# Minibinder variants against Enhancer of rudimentary homolog

The binder covers a patch of β-strands and neighbouring loops on Enhancer of rudimentary homolog, where aliphatic and tyrosine side chains lie among polar and charged ones. It is a 76-residue minibinder that meets this surface with its first two helices.

Target sequence: MSDHRSLIFSVQERTRSALKSKGPPAIFPPSSKMASQASTTPVKSHTILLVQPTKRPEGRTYADYESVNECMEGVCKMYEEHLKRMNPNSPSITYDISQLFDFIDDLADLSCLVYRADTQTYQPYNKDWIKEKIYVLLRRQAQQAGK

Starting binder sequence: GEEEEKEFVQRLLARLVRRLIKLGEPYFPYAFDVVLAMVKGEKVDIRELKQIKEILGKEDEEVKEILEEYIEFLEQ

Co-folded model of the target and the binder:
Amino acid sequence: MSDHRSLIFSVQERTRSALKSKGPPAIFPPSSKMASQASTTPVKSHTILLVQPTKRPEGRTYADYESVNECMEGVCKMYEEHLKRMNPNSPSITYDISQLFDFIDDLADLSCLVYRADTQTYQPYNKDWIKEKIYVLLRRQAQQAGK
Amino acid sequence: GEEEEKEFVQRLLARLVRRLIKLGEPYFPYAFDVVLAMVKGEKVDIRELKQIKEILGKEDEEVKEILEEYIEFLEQ
Repeated sequence: MSDHRSLIFSVQERTRSALKSKGPPAIFPPSSKMASQASTTPVKSHTILLVQPTKRPEGRTYADYESVNECMEGVCKMYEEHLKRMNPNSPSITYDISQLFDFIDDLADLSCLVYRADTQTYQPYNKDWIKEKIYVLLRRQAQQAGK
Repeated sequence: GEEEEKEFVQRLLARLVRRLIKLGEPYFPYAFDVVLAMVKGEKVDIRELKQIKEILGKEDEEVKEILEEYIEFLEQ
């Protein structure tokens, strides 16, 4: 048996207030919902997620977030919505972090672009980087919940 | 050199994605292949790029300019 840490989270416990009120549902896309007339400068840590679920290009999508952590929450929510579709009669969803990582590995492509204010460019990051950031995020959430 | 070219493409990418986010749906998906190729450092089909320029350039003049710069870079 391999020695690794397992994190288990309830989807309903992770859902936060940002989109809970009336929210157009959906894992994606969020950006057009901001009645955005154009700011010229992105927020610090503006993060764009690029998703290709299968080899077929028709299912590709994107989302943008105000921070890396919000983007990682978005990836978790994408998996949690997948689980809800698979388990429509369950009032709550729980999962091991290894299940989330398997889901990410099964995506045909997943990457993100993180804004760098000092260079005014976006730095690209791949699946492995995203998995590392999710691990850190979920570990912190588990520690906070265990006070 | 190759690092300067990569840096140039990354700056174009940053300008492009900022405009695409502002345009939002349905326009960002037209550029998805181009954005992914720029992210991965892969070669982009110039014919596809010209088609996207025609579509998106009508919606945003700055997108048109960015794509023209990239086409010139690729054609040199």

At the start, binder helix 1 lies against target Ile48, Thr121 and Tyr122, while helix 2 crosses target Leu50, Arg60 and Leu113. All structures here are computed, and each outcome reflects a prediction about the interface, not a measurement of affinity. Each candidate is made from and compared with the parent, the best design so far. Mutations are always in the binder.

## Val17→Ile and Phe32→Tyr

Binder Val17, in helix 1, rests against target Ile48 and Tyr122, and binder Phe32, in helix 2, against target Leu50, Arg60 and Thr61. The double mutant comes out far ahead in the prediction and becomes the parent.

Ile17 keeps the same partners with a little more hydrophobic bulk. Tyr32 stays against target Leu50 and Arg60 and adds hydrogen bonds to the target backbone at Val51 and Thr61. Fuller packing and the new hydroxyl could both help, but their contributions cannot be separated.

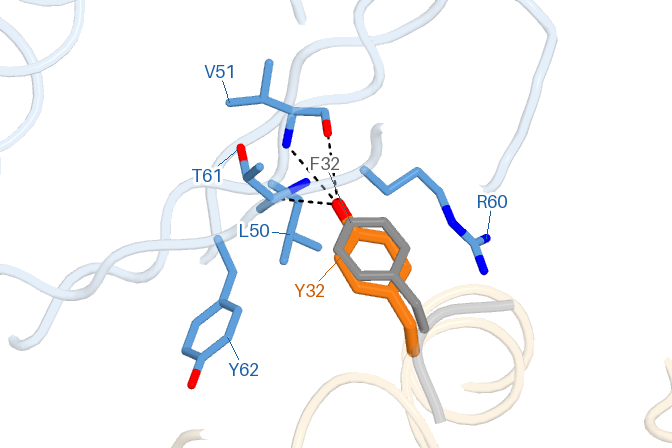
Phe32→Tyr, with the old side chain in gray, the new one in orange, and target Leu50, Val51, Arg60, Thr61 and Tyr62 in blue. Dashes in these pictures mark polar contacts in a single prediction; the text goes by what most predictions agree on, which may be fewer bonds.

## Ala14→Leu and Glu25→Arg

In helix 1, binder Ala14 sits against target Thr121 and Tyr122. Glu25, in the binder's loop, touches target Tyr62 and makes a backbone hydrogen bond to it. Predicted binding is greatly reduced, and the parent stays.

Leu14 touches only target Tyr122, while Arg25 still contacts target Tyr62 and bonds to its backbone. The binder shifts, and its Tyr32 loses the bond to target Thr61. Leucine may be too bulky here, though the charge reversal could also contribute.

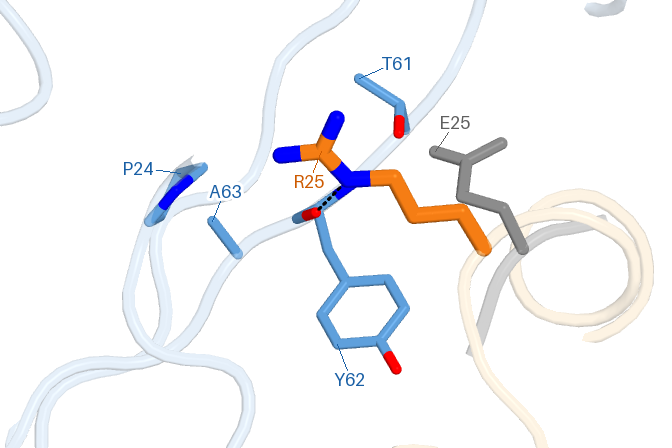
Glu25→Arg near target Thr61, Tyr62 and Ala63, with the parent overlaid on the new pose.

## Ala14→Asn

This candidate changes only the binder alanine that faces target Thr121 and Tyr122. The mutation is predicted to be severely damaging and is dropped.

Asn14 trades that packing for a hydrogen bond to the backbone of target Gln120. The pose moves, and binder Ile21 leaves target Tyr62 and Asp64. A small methyl group probably lets helix 1 approach the strand more closely than an amide can.

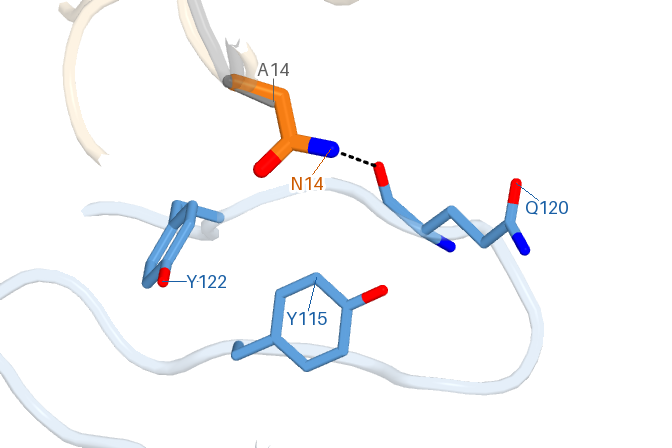
Ala14→Asn with target Tyr115, Gln120 and Tyr122, the parent superimposed on the new pose.

## Ala14→Met

Methionine puts a flexible, nonpolar chain where binder Ala14 meets target Thr121 and Tyr122. The candidate falls far behind in the prediction.

No reliable bound arrangement emerges, so its contacts cannot be read. With both polar and nonpolar replacements faring badly, limited room is the likeliest explanation, and Ala14 stays.

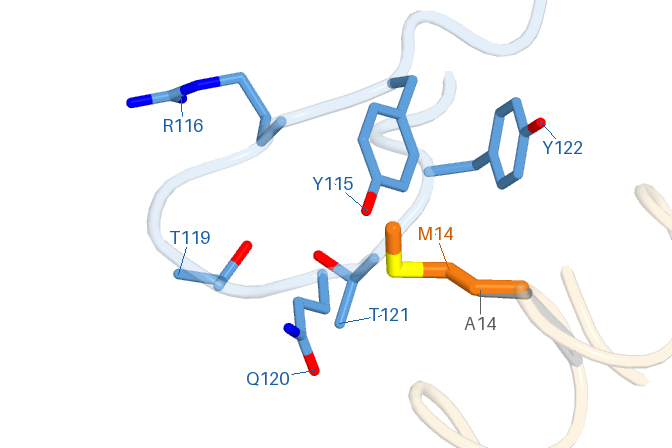
Ala14→Met placed on the parent's pose, near target Tyr115, Gln120, Thr121 and Tyr122.

## Asp33→Tyr

Binder Asp33, in helix 2, forms a salt bridge with Arg60 in a target loop. Tyrosine here is expected to reduce affinity sharply and is not kept.

The neutral ring only grazes the arginine. Binder Ile21 also loses target Ile48 and Asp64, and binder Glu25 loses its backbone bond to target Tyr62. The charge pair may help hold the wider interface in place.

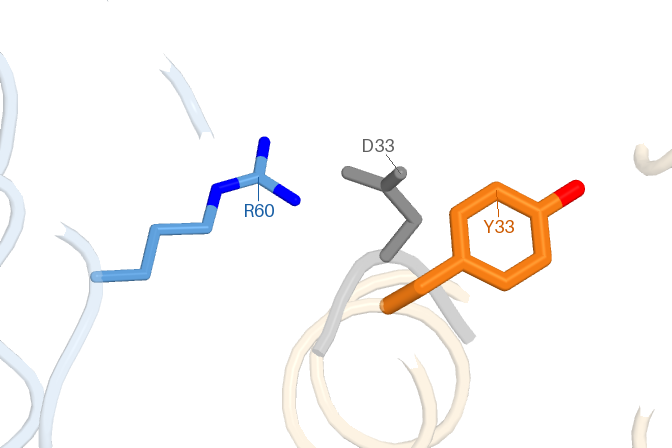
Asp33→Tyr beside target Arg60, with the parent overlaid on the new pose.

## Tyr32→Ala

Binder Tyr32 lies against target Leu50 and Arg60 and bonds to the target backbone at Val51 and Thr61. With alanine in its place, predicted binding is much reduced, so the tyrosine remains.

Ala32 reaches only target Arg60. Binder Glu25 swaps its bond to target Tyr62 for one to Thr61, and binder Ile21 leaves target Asp64. The tyrosine appears to be an anchor, although this mutation removes ring and hydroxyl together and cannot rank them.

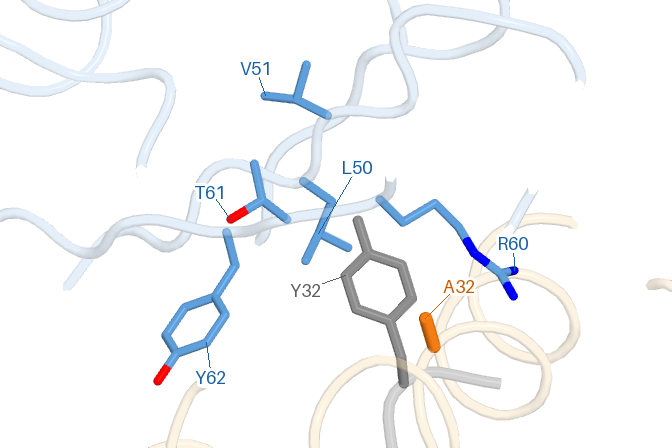
Tyr32→Ala among target Leu50, Val51, Arg60, Thr61 and Tyr62.

## Gln10→His and Val39→Met

Binder Gln10, in helix 1, touches target Thr121, and binder Val39, in helix 2, touches target Leu113 and Pro124. The pair comes out behind in the prediction, and neither mutation is carried forward.

Both new side chains keep the old partners, so the contacts do not explain the decline or assign it to either position.

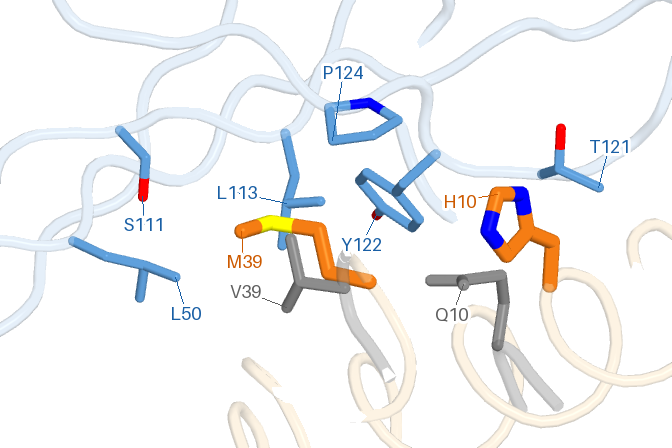
Val39→Met and Gln10→His with target Leu113, Thr121, Tyr122 and Pro124.

## Ile21→Val

From helix 1, binder Ile21 reaches target Ile48, Tyr62 and Asp64. Shortening it by one carbon is predicted to be advantageous, and this candidate becomes the parent.

Val21 touches only target Asp64, and binder Arg18 loses its contact with target Tyr115. These losses offer no clear reason for the gain, though a smaller side chain might let the helix settle more comfortably.

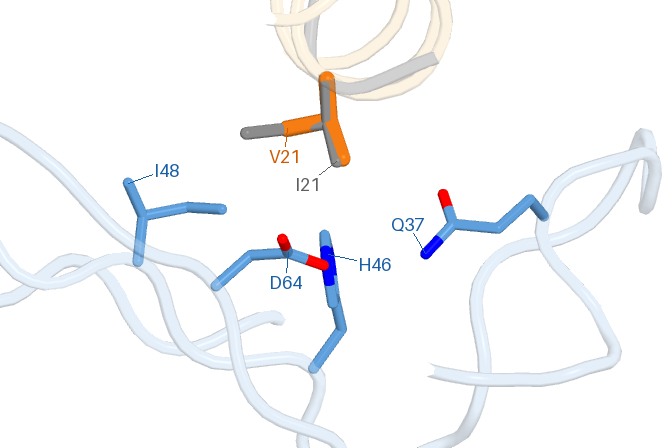
Ile21→Val near target His46, Ile48 and Asp64, with the previous parent overlaid on the new pose.

## Val35→Met

Binder Val35, in helix 2, makes only glancing contact with target Leu113. Methionine is expected to reduce affinity, and the parent is retained.

Met35 extends to target Ile48, Leu50, Tyr62 and Leu113, and some packing appears elsewhere. However, binder Ile17 loses target Ile48, and binder Glu25 and Tyr32 lose their bonds to target Tyr62 and Thr61, respectively. The long chain seems to gain its contacts by displacing its neighbours.

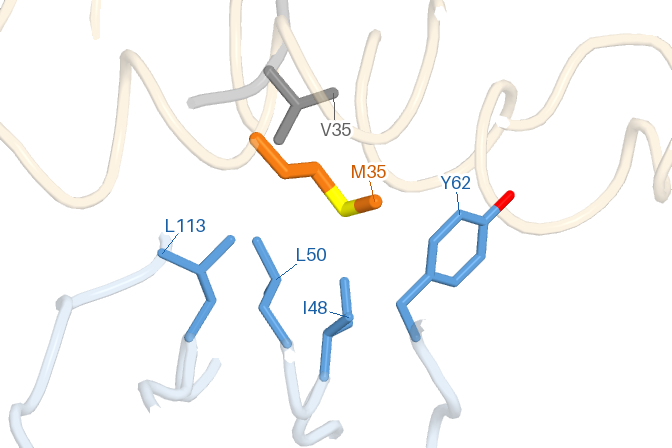
Val35→Met with target Ile48, Leu50, Tyr62 and Leu113.

## Tyr32→Asp

A short acid replaces the binder ring that lies on target Leu50 and Arg60 and bonds to the nearby backbone. The prediction puts this candidate far behind, and it is set aside.

The binder cannot be placed with confidence. Any attraction to target Arg60 presumably fails to make up for losing the ring and putting a charge beside a leucine.

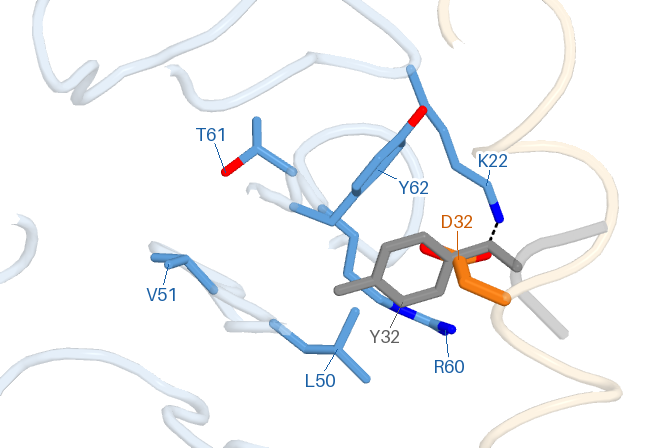
Tyr32→Asp with target Leu50, Val51, Arg60, Thr61 and Tyr62.

## Gln10→Asn

Binder Gln10 leans on target Thr121, and asparagine offers the same amide on a shorter chain. Predicted binding drops steeply, so glutamine stays.

Asn10 still touches target Thr121, leaving the result unexplained by contacts. Asparagine's weaker preference for helices is one possible cause.

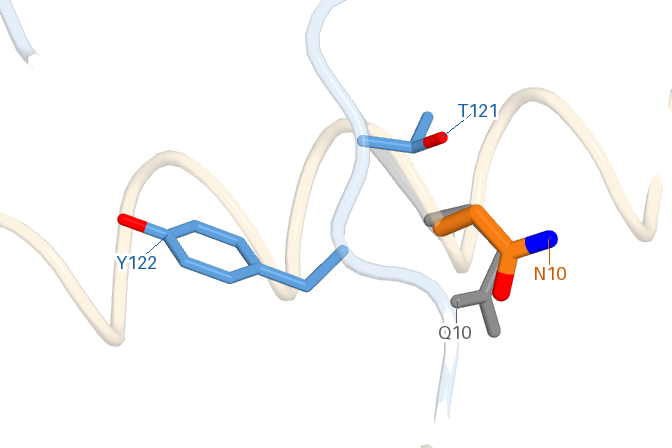
Gln10→Asn beside target Thr121 and Tyr122.

## Asp33→Trp

Tryptophan takes the place of the binder aspartate paired with target Arg60. It is predicted to be highly damaging and is discarded.

Trp33 hardly reaches the arginine. Despite some new contacts elsewhere, binder Tyr32 loses its bonds to target Val51 and Thr61, and binder Glu25 its bond to target Tyr62. Both aromatic replacements remove the salt bridge, which suggests that charge matters more here than surface area.

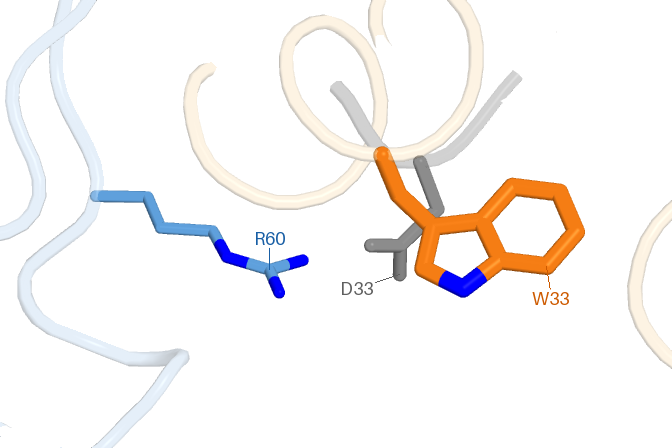
Asp33→Trp beside target Arg60.

## Val39→Ala

Binder Val39 contacts target Leu113 and Pro124. With alanine, predicted binding is improved, and the candidate takes over as parent.

Ala39 keeps only target Pro124, but binder Phe28 gains target Ile48 and binder Pro29 gains target Arg60. Binder Glu25 moves its hydrogen bond from target Tyr62 to Thr61. Binder Tyr32 gives up its bonds to target Val51 and Thr61, and now bonds to target Asp109 and the Gln52 backbone. Less bulk at position 39 may let helix 2 seat better along its length.

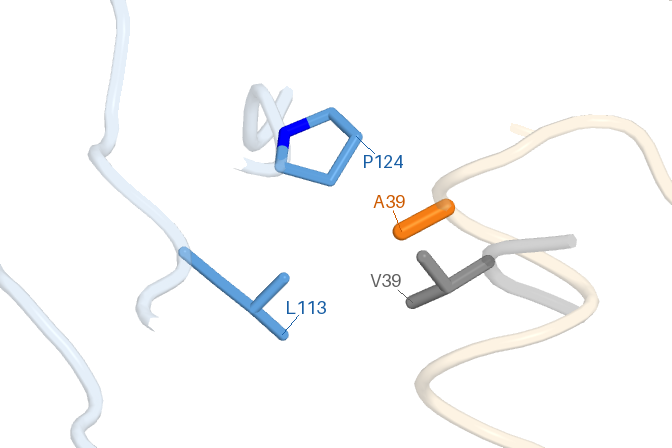
Val39→Ala with target Leu113 and Pro124.

## Leu36→Val

In helix 2, binder Leu36 rests on target Leu50 and Ser111. The valine candidate comes out behind in the prediction and is not kept.

Val36 only brushes target Leu50, and binder Lys40 loses target Pro124, although binder Tyr32 regains its bond to target Val51. Valine is probably too short to fill the space above these strands.

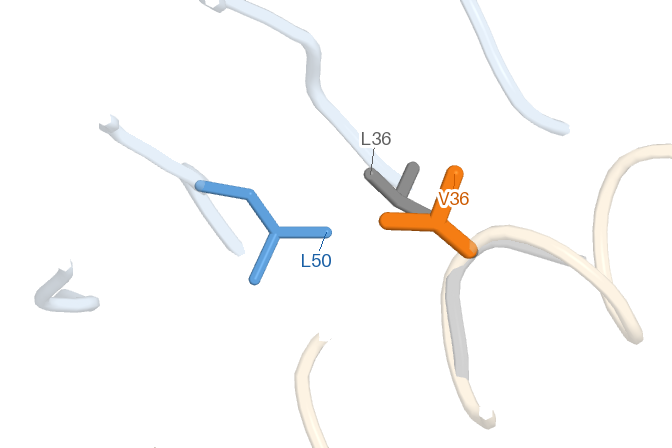
Leu36→Val near target Leu50, with the parent superimposed on the new pose.

## Leu20→Phe

Binder Leu20, in helix 1, lies just within reach of target Tyr62. The mutation is expected to reduce affinity, so leucine remains.

Phe20 engages that tyrosine no better. Binder Tyr32 loses its bond to target Gln52, and binder Leu36 leaves target Ser111, hinting that the ring disturbs helix 2 indirectly.

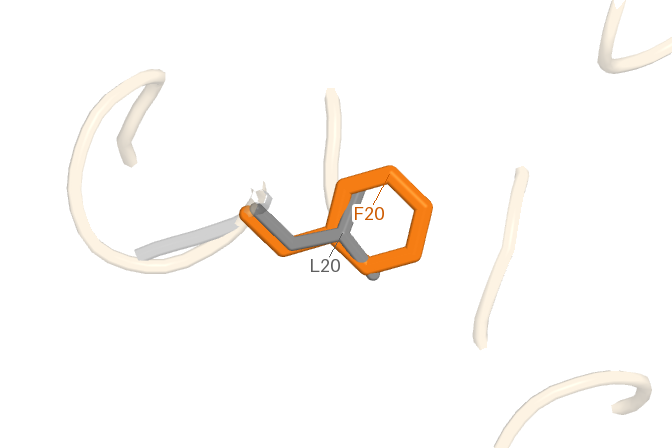
Leu20→Phe with the parent overlaid on the new pose and no target residue near enough to draw.

## Ala39→Ile

Binder Ala39 touches target Pro124. Isoleucine at this position is predicted to be strongly damaging, and the parent stands.

Ile39 reaches target Leu113 as well as Pro124, and helix 1 gains some contacts. However, binder Phe28 comes away from target Ile48 and Leu50, and binder Glu25 switches its bond from target Thr61 back to Tyr62. Bulk here plausibly levers the other end of helix 2 out of position. That fits alanine's advantage over valine and is compatible with the earlier methionine double mutant.

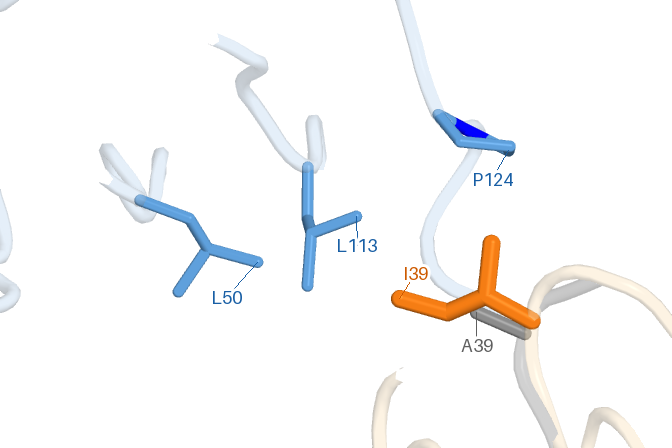
Ala39→Ile with target Leu50, Leu113 and Pro124, the parent overlaid on the new pose.

## Pro29→Tyr and Tyr32→Glu

Binder Pro29, early in helix 2, touches target Arg60. Binder Tyr32 contacts target Leu50, Val51 and Arg60 and bonds to target Asp109 and the Gln52 backbone. Together the mutations leave predicted binding greatly reduced, and both are dropped.

Tyr29 lies against target Thr61 and Tyr62, while Glu32 retains only target Arg60. Binder Phe28 and Leu36 lose target Ile48 and Ser111, respectively, and binder Glu25 loses its bond to target Thr61. Removing the ring at position 32 is a likely cause, given the alanine and aspartate results, but the proline's replacement is not tested alone.

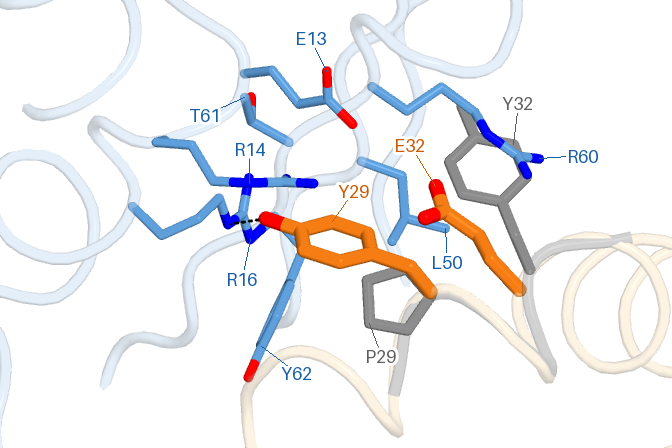
Tyr32→Glu and Pro29→Tyr near target Leu50, Arg60, Thr61 and Tyr62, with the parent overlaid on the new pose.

## The best design and what the predictions favor

The best design is the Val39→Ala candidate, which also carries Val17→Ile, Ile21→Val and Phe32→Tyr. It comes out far ahead of the start in the prediction, with a confidently modelled interface.

Final binder sequence: GEEEEKEFVQRLLARLIRRLVKLGEPYFPYAYDVVLAMAKGEKVDIRELKQIKEILGKEDEEVKEILEEYIEFLEQ

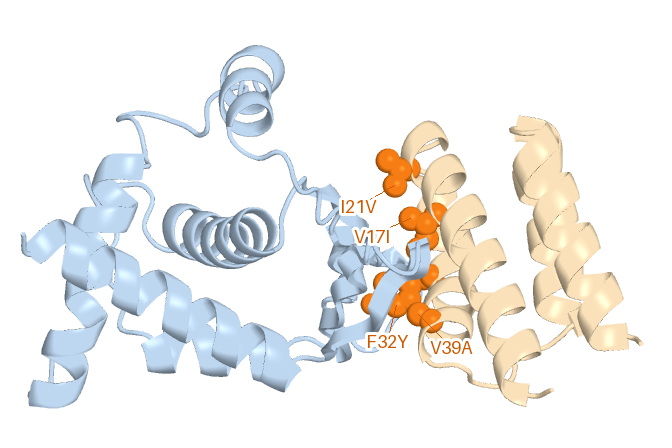
The final complex, with the target in pale blue, the binder in pale orange, and side chains that differ from the start as orange spheres.

The predictions favor a binder that covers the target's hydrophobic strand surface, with Ile17 on target Ile48 and Tyr122, Phe28 on target Ile48, Leu50 and Tyr62, and a full-length Leu36 on target Leu50 and Ser111. At binder position 32 they favor tyrosine, whose ring lies on target Leu50 and Arg60 while its hydrogen-bond partners vary. Beside it, they favor an aspartate at 33 to pair with target Arg60.

Around this core, the favored binder side chains are compact: alanine at 14 and 39, and valine over isoleucine at 21. Position 10 does better with glutamine than with the shorter asparagine. The changes to avoid are enlarging 14 or 39, removing the ring at 32, trading the charge at 33 for an aromatic group, shortening 36, and adding bulk at 20 or 35, even where a larger side chain touches more of the target.